The target is a ClpA/ClpB AAA lid domain-containing protein from Pentapetalae, and the sequence used may be only one domain of it. Clp-family AAA+ proteins are known for using ATP to unfold or disentangle other proteins.

Target sequence: MKSSSSHKAIDLVDEACANVRVQLNSQPEEIDNLERKRMQLEVDLHALDKENDKASKARLVEARKELDDLRDKLQPLMMKYIMEKERIDEIGRLKQKREEEVESAIQAA

The site is a helical surface running from D68 to R93. One end is rich in acid, with D68, D69 and D72 around R71. The middle is greasier, with L74, M78, M79, I82 and M83 beside Q75 and P76. Further along, E86, D89 and E90 bring back negative charge.

The binder is a nanobody, numbered sequentially along the chain shown rather than by an antibody scheme.

Starting binder sequence: QVQLVESGGGLVQPGRSLRLSCAASGYSLSTLILAWYRQAPGKQRELVASITTRDKPLYADSVKGRFTISRDNGKNTVYLQMNSLKPEDTAVYYCNVFGTDYWGQGTQVTVSS

Backbone model:
């Protein structure tokens, strides 16, 4: 049986953090550093969300803001990196397609 | 179990508009950066747009000024408004949790006269 709703939310966040590089071969060090900070904040947020005292609620507000600031910083960096990787991969795909067309022409001869 | 379901695709003439929707179940989108990708026949999947938790969008140059990404956290849905559609916009469009392997199954957009 699946765990509680807080476990499901944590599982998605944890899995998203662990899989952040699934679509990419490698990432610049700056992106890696920011992703580590983001993951730590998401863990902190989850722990704080279960507390009811005033200090924990104040820390929660601060952590959410810091997380949003990190996400705002990450978005353009990741988008630029992904688009550059997409361009490089497309060049490779076009090279492969040309090679296949040449091979087909040889076989027809 | 998180599911992303795209809808709103179809066949339209060049110059027309479509609005794509991506509804999530099993998890709130409000804490995630969301993206739209597309994949045309014989091409690799490419990033089209992304949107942050604060609704800050970024776009690929090929769609800038024509497409608009937005979200409605109350409906747990992200949208892609596609205006001035061109034949080169023909593709399967995918919703994605940005930077992750969480994808919808896609919705077909065909722009043809």
């Amino acid at each position: 049986m699946k765990s509680s709703s807080s476990h499901k939310a944590i599982d998605l966040v944890d899995e998203a953090c662990a899989n952040v590089r699934v679509q990419l071969n490698s990432q610049p060090e700056e992106i890696d550093n920011l992703e580590r900070k983001r993951m730590q904040l998401e863990v902190d947020l989850h722990a704080l969300d279960k507390e009811n005292d005033k200090a924990s609620k104040a820390r929660l507000v601060e952590a959410r803001k810091e997380l949003d600031d990190l996400r705002d910083k990450l978005q353009p960096l990741m988008m630029k990196y992904i688009m550059e990787k997409e361009r490089i991969d497309e060049i490779g795909r076009l090279k492969q397609k040309r090679e296949e067309e040449v091979e087909s022409a040889i076989q027809a001869a | 179990q998180v599911q992303l379901v795209e809808s709103g695709g179809g066949l339209v003439q060049p110059g027309r508009s479509l609005r794509l929707s991506c509804a999530a179940s099993g998890y709130s989108l409000s804490t995630l950066i969301l993206a739209w990708y597309r994949q045309a026949p014989g091409k690799q999947r490419e990033l089209v747009a992304s949107i942050t938790t604060r609704d800050k969008p970024l776009y690929a140059d090929s769609v800038k000024g024509r497409f608009t990404i937005s979200r409605d956290n109350g409906k747990n849905t992200v949208y892609l408004q596609m205006n001035s559609l061109k034949p080169e916009d023909t593709a399967v469009y995918y919703c994605n949790v940005f930077g992750t392997d969480y994808w919808g199954q896609g919705t077909q957009v065909t722009v043809s006269s």

Every structure here is computed, and the binding verdicts come from scoring those predicted interfaces, so nothing is measured. The reference is the best design so far, at first the starting binder.

The first design carries one replacement in CDR2, P57A. Think of P57A as a large predicted upgrade to binding. The starting binder has no pose the prediction can settle on, so P57 has no contacts to compare. With alanine a pose appears, yet A57 itself only grazes the target's Q75. That contact is too slight to explain the gain. A plausible inference is that losing proline's rigidity lets the loop adopt a better shape. P57A joins the reference.

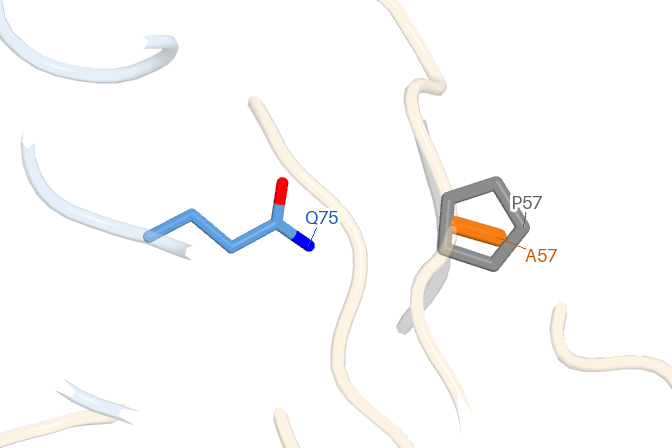
P57A beside the target's Q75, with the old side chain in gray, the new one in orange and the target in blue. Here and below, any dashes link polar atoms that lie close in one sampled model; only those that persist from model to model count as bonds in the text.

The next design combines Y59L in CDR2 with F98G in CDR3. Introduced into this binder, the pair is a large predicted setback for binding. In the reference, Y59 makes only slight contact with M79, while F98 lies against M78, M79 and I82. The new design has no reliable pose, so neither L59 nor G98 can be assigned contacts. Glycine has no side chain to cover those greasy target residues, which probably matters, though the pair is not separated. The reference stays.

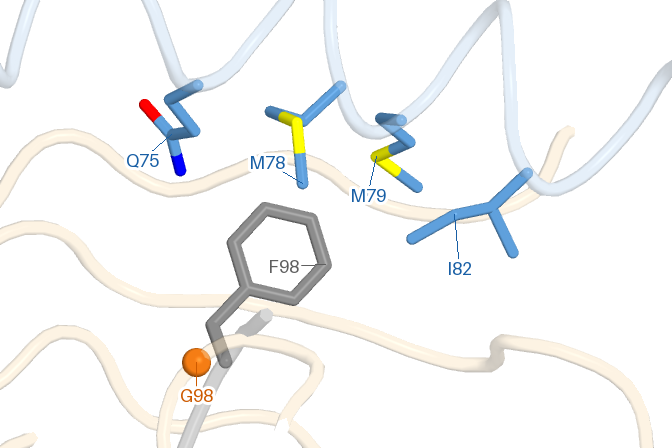
F98G laid onto the earlier design's pose, near the target's Q75, M78, M79 and I82.

Now I33L in CDR1 is paired with T53F in CDR2. The I33L, T53F variant is predicted to engage the target far less strongly than the reference does. I33 sits against R71; T53 also touches R71 and hydrogen-bonds to D68. The prediction finds no dependable placement for the new pair. Phenylalanine cannot replace threonine's hydrogen bond to an acid, a likely part of the loss, but I33L may contribute too. Neither replacement is kept.

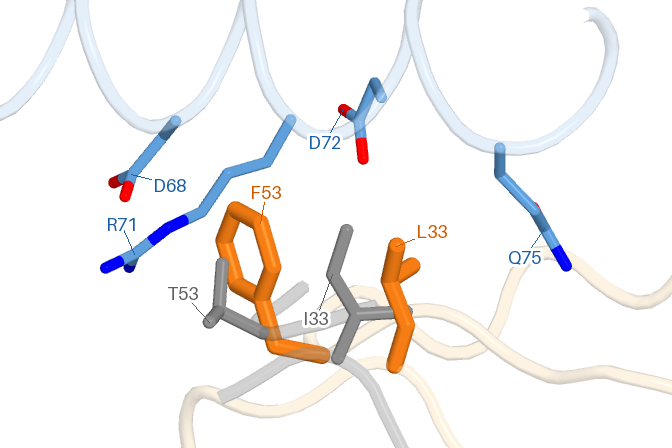
I33L and T53F, with the target's D68, R71, D72 and Q75.

L58I in CDR2 comes together with F98S in CDR3. With L58I and F98S, binding is predicted to weaken greatly. L58 covers Q75, P76 and M79, and F98 covers M78, M79 and I82, so both replacements fall on the greasy middle of the site. The model then loses its confident pose. Serine is small and polar, a poor match for methionine and isoleucine, which may explain some of the damage; the share due to L58I is unknown. The reference is unchanged.

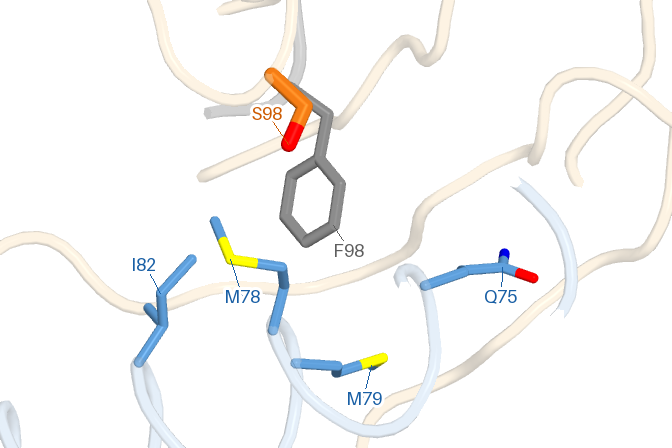
F98S laid onto the earlier design's pose, near the target's Q75, M78, M79 and I82.

Four replacements arrive together: S28T, L32N and L34M in CDR1, and F98L in CDR3. Think of this set as a predicted upgrade to binding, clear but not dramatic. Positions 28 and 34 have no steady target contact before or after. N32 gains a light touch on R71, and L98 still covers M78 and I82 but gives up M79. Elsewhere, I33 now reaches Q75, S50 reaches M79 and R54 forms a salt bridge with D68, while K56 loses a hydrogen bond to the backbone of D72. Leucine keeps position 98 greasy, which fits its surroundings, but no single replacement can be credited. All four join the reference.

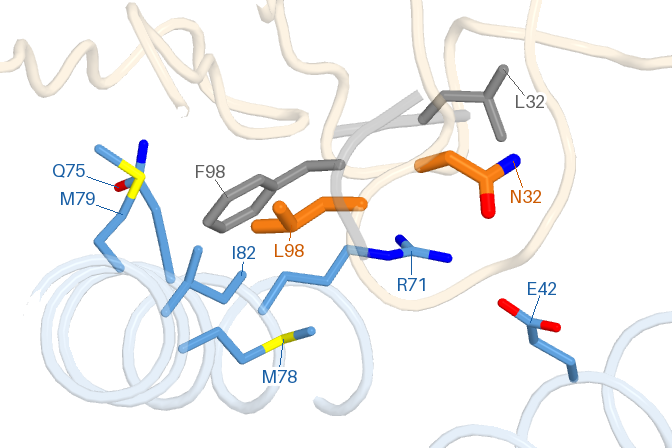
L32N and F98L, with the target's R71, Q75, M78, M79 and I82.

The following design carries N32E and I33Y in CDR1, R54Y in CDR2 and G99V in CDR3. Introduced into this binder, the set is a large predicted setback for binding. In the reference, N32 lightly touches R71, I33 lies on R71 and Q75, and G99 brushes M78. R54 does more, pressing on D68 and forming salt bridges with D68, D69 and D72. No trustworthy pose remains. Tyrosine lacks arginine's positive charge and so cannot form those salt bridges, a likely contributor among four changes. None is carried forward.

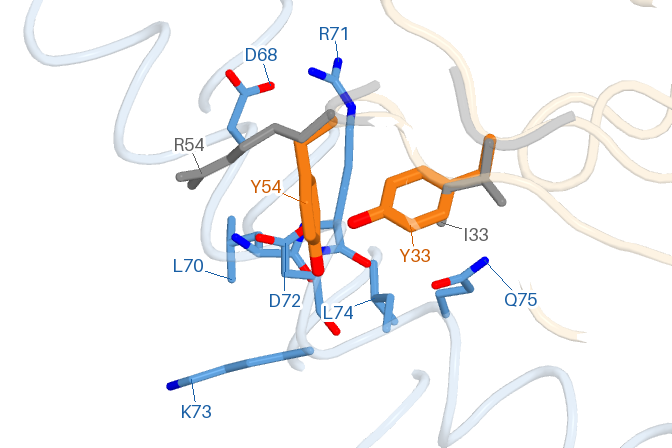
I33Y and R54Y laid onto the earlier design's pose, near the target's D68, R71, D72 and Q75.

CDR2 alone changes next, through S50D, R54K, L58A and Y59V. The variant with these four is predicted to engage the target far less strongly than the reference does. S50 hydrogen-bonds to Q75 through both backbone and side chain and rests on M79. R54 holds the three aspartates, L58 covers Q75, P76 and M79, and Y59 grazes M79 and M83. With all four altered, the pose is no longer reliable. Alanine offers much less greasy surface than leucine, so L58A may be costly, but the design does not isolate it. The reference stands.

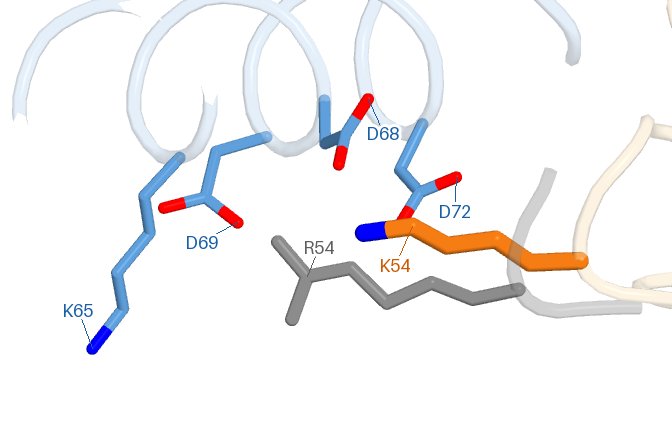
R54K, with the target's K65, D68, D69 and D72.

S50N and L58I, both in CDR2, form a smaller combination. With S50N and L58I, binding is predicted to weaken greatly. S50 again starts with its two hydrogen bonds to Q75 and its contact with M79, and L58 with its cover over Q75, P76 and M79. No confident arrangement survives to show what N50 and I58 do. Isoleucine is as greasy as leucine but branched differently, so shape may matter more than polarity there. This pair alone cannot say which change does the harm, and neither is adopted.

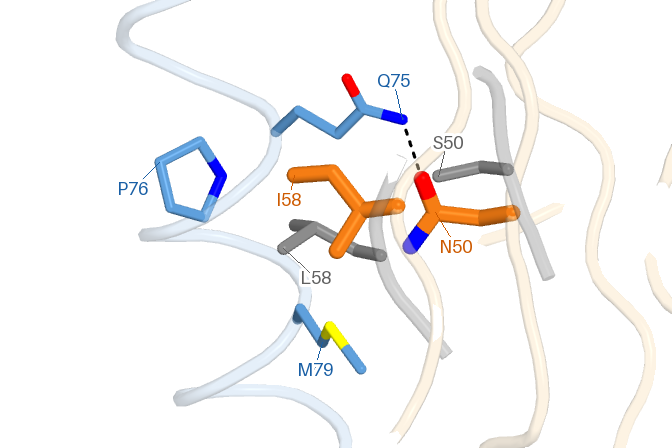
S50N and L58I, with the target's Q75, P76 and M79.

D55G in CDR2 and T100S in CDR3 are tried as a pair. Think of them as a predicted upgrade to binding, again of clear but moderate size. Neither position has a steady target contact before or after, and R54 even loses its salt bridge with D68, so the contacts do not explain the gain. One possibility is that D55G helps by removing a negative charge from a loop that faces target aspartates, but T100S is not ruled out. Both enter the reference.

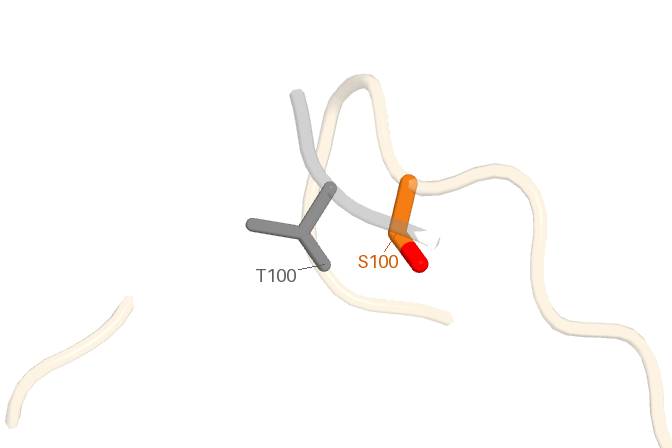
T100S, with no target residue close enough to be drawn.

Another mixed design has T31I in CDR1, R54K and Y59H in CDR2, and L98T in CDR3. Introduced into this binder, the set is a large predicted setback for binding. The backbone of T31 hydrogen-bonds to R71, and Y59 grazes M79 and M83. R54 forms salt bridges with D69 and D72, touches D68 and hydrogen-bonds to its backbone. L98 now covers M78, M79 and I82. The confident pose disappears. Threonine is shorter and more polar than leucine, so L98T may weaken the greasy contact, though any of the four could be involved. The reference is kept.

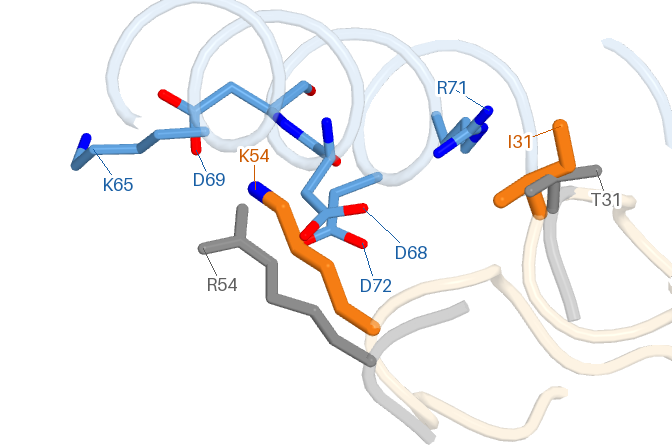
T31I and R54K laid onto the earlier design's pose, near the target's D68, D69, R71 and D72.

T52Q and L58M, both in CDR2, come next. The T52Q, L58M variant is predicted to engage the target far less strongly than the reference does. Here a pose remains, and the contacts look healthy. Q52 keeps T52's hydrogen bond to D72 and its contact with Q75, and adds R71; M58 covers Q75, P76 and M79 just as L58 does. The contacts therefore do not explain the loss. Glutamine's longer, more flexible side chain may carry a cost that a contact list misses. Neither replacement is retained.

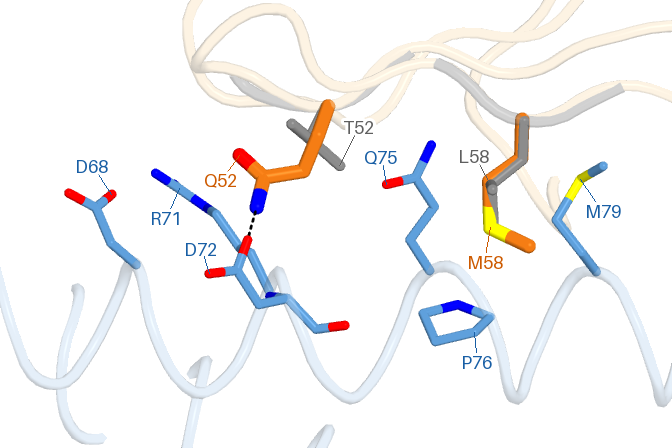
T52Q and L58M, with the old binder laid onto the new pose, near the target's D68, R71, D72, Q75, P76 and M79.

L58M is then made alone. With L58M, binding is predicted to hold steady. M58 touches the same Q75, P76 and M79 as L58. Both side chains are greasy and similar in size, which probably makes them interchangeable here. This also clarifies the previous pair: its loss points to T52Q, or to the two acting together, rather than to L58M by itself. With no gain to keep, the reference retains L58.

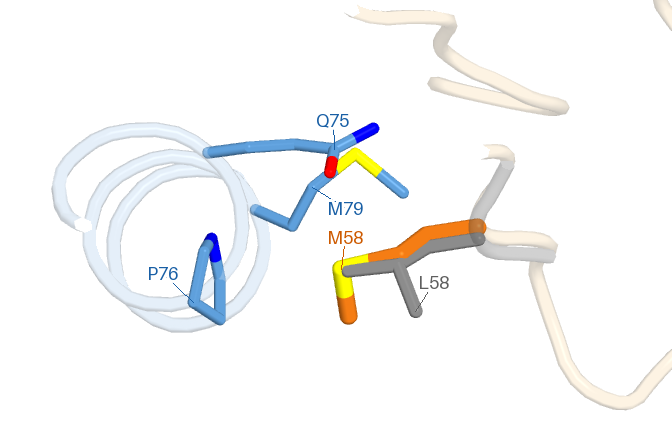
L58M, with the target's Q75, P76 and M79.

At position 98 in CDR3, L98W is tested alone. Think of L98W as a predicted downgrade to binding, plain but not large. W98 still covers M78, M79 and I82 and adds Q75, so its own contacts expand. Around it, however, L47 loses M83, S50 loses M79, and the binder's E46 comes near the target's E86, a pairing of like charges. The larger aromatic side chain probably gains its contact at its neighbors' expense. L98 stays.

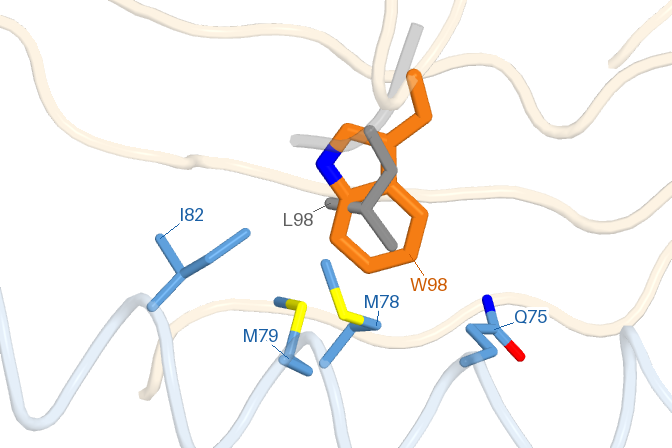
L98W, with the target's Q75, M78, M79 and I82.

S50W and L58S return to CDR2 together. Introduced into this binder, the pair is a large predicted setback for binding. S50 contributes its hydrogen bonds to Q75 and its contact with M79, and L58 its cover over Q75, P76 and M79. No credible pose is left afterward. Tryptophan is far larger than serine and may not fit that close to the helix, but L58S also removes greasy surface, and the two effects cannot be divided. Neither is adopted.

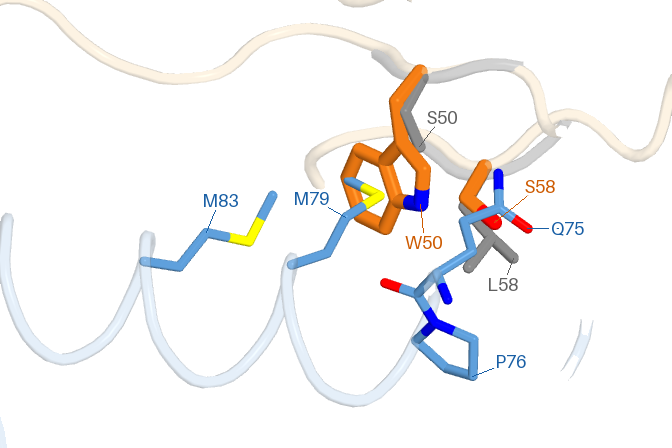
S50W and L58S laid onto the earlier design's pose, near the target's Q75, P76, M79 and M83.

S50N now appears on its own. The S50N variant is predicted to engage the target less strongly than the reference does, by a plain margin. N50 keeps both kinds of hydrogen bond to Q75 but loses the contact with M79, and L47 loses M83. Asparagine is bulkier and more polar than serine, so it probably suits the methionine side of this spot less well. The drop is smaller than when S50N is joined to L58I, which suggests that L58I adds harm in that pairing. S50 remains.

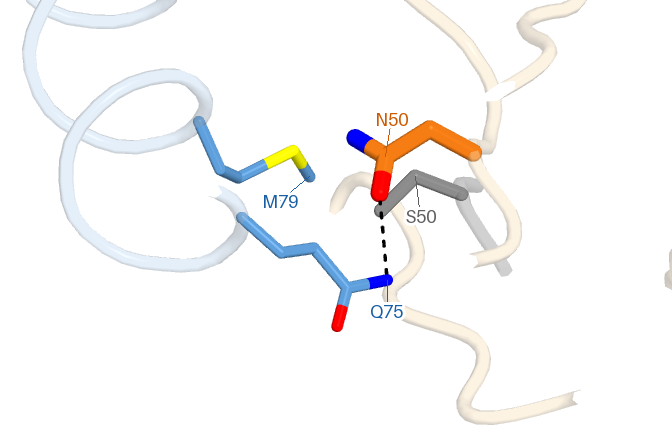
S50N, with the target's Q75 and M79.

S50D, R54K and L58F in CDR2 are combined with G99I in CDR3. With these four, binding is predicted to weaken greatly. They replace the hydrogen-bonding S50, the aspartate-holding R54, the greasy L58 and a glycine that only brushes M78 and I82. The new design has no pose firm enough to read. Isoleucine at 99 adds bulk where there was no side chain, so crowding is possible, but the individual contributions remain unknown. The reference is unchanged.

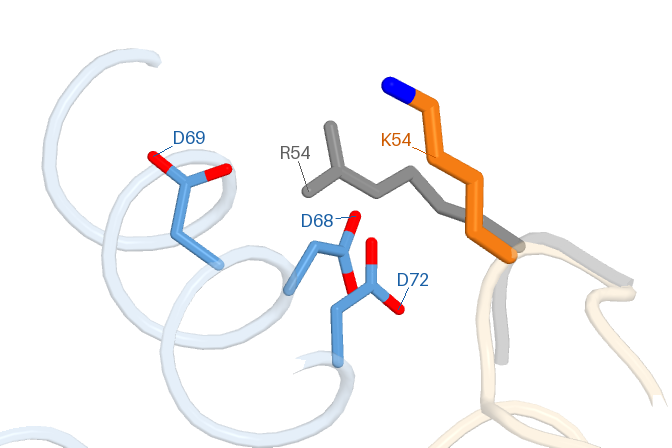
R54K laid onto the earlier design's pose, near the target's D68, D69 and D72.

The overall best is therefore the reference carrying P57A, S28T, L32N, L34M, F98L, D55G and T100S. It is predicted to be a large improvement on the starting binder, with moderate confidence in its modelled interface.

Best design sequence: QVQLVESGGGLVQPGRSLRLSCAASGYTLSTNIMAWYRQAPGKQRELVASITTRGKALYADSVKGRFTISRDNGKNTVYLQMNSLKPEDTAVYYCNVLGSDYWGQGTQVTVSS

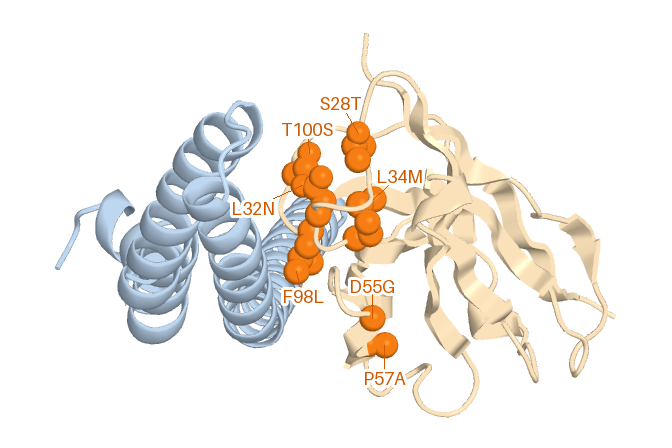
The whole complex, with the target in pale blue, the binder in pale orange and the side chains that differ from the start as orange spheres.

The predictions favor a binder that meets this target's two characters separately. Toward the acidic end, CDR2 needs positive charge and small hydrogen-bonding side chains. R54 reaches D68, D69 and D72, K56 hydrogen-bonds to the backbone of D72, T53 bonds to D68 and T52 to D72. Keep T52, since T52Q is the likely source of a large loss even with its contacts intact. Keep R54 too, though more cautiously: lysine and tyrosine were tried there only in failing combinations.

Over the middle, the predictions favor greasy side chains of moderate size. L58 covers Q75, P76 and M79, and methionine serves equally well; alanine, serine, isoleucine and phenylalanine appear only in losing sets. At 98, leucine suits M78, M79 and I82, while tryptophan alone costs binding and glycine, serine and threonine fail in company. S50 should stay small beside Q75 and M79. I33 rests on R71 and Q75, and its replacements, leucine and tyrosine, are likewise unproven alone.

The framework matters as well: L47 covers M79, I82 and M83, and Q44 hydrogen-bonds to the backbone of E86. Avoid bulk that disturbs L47 or S50, and avoid bringing negative charge near E86. Finally, P57A and the D55G, T100S pair suggest that positions with little or no target contact can still matter, so a contact list is a guide to this site rather than a full account of it.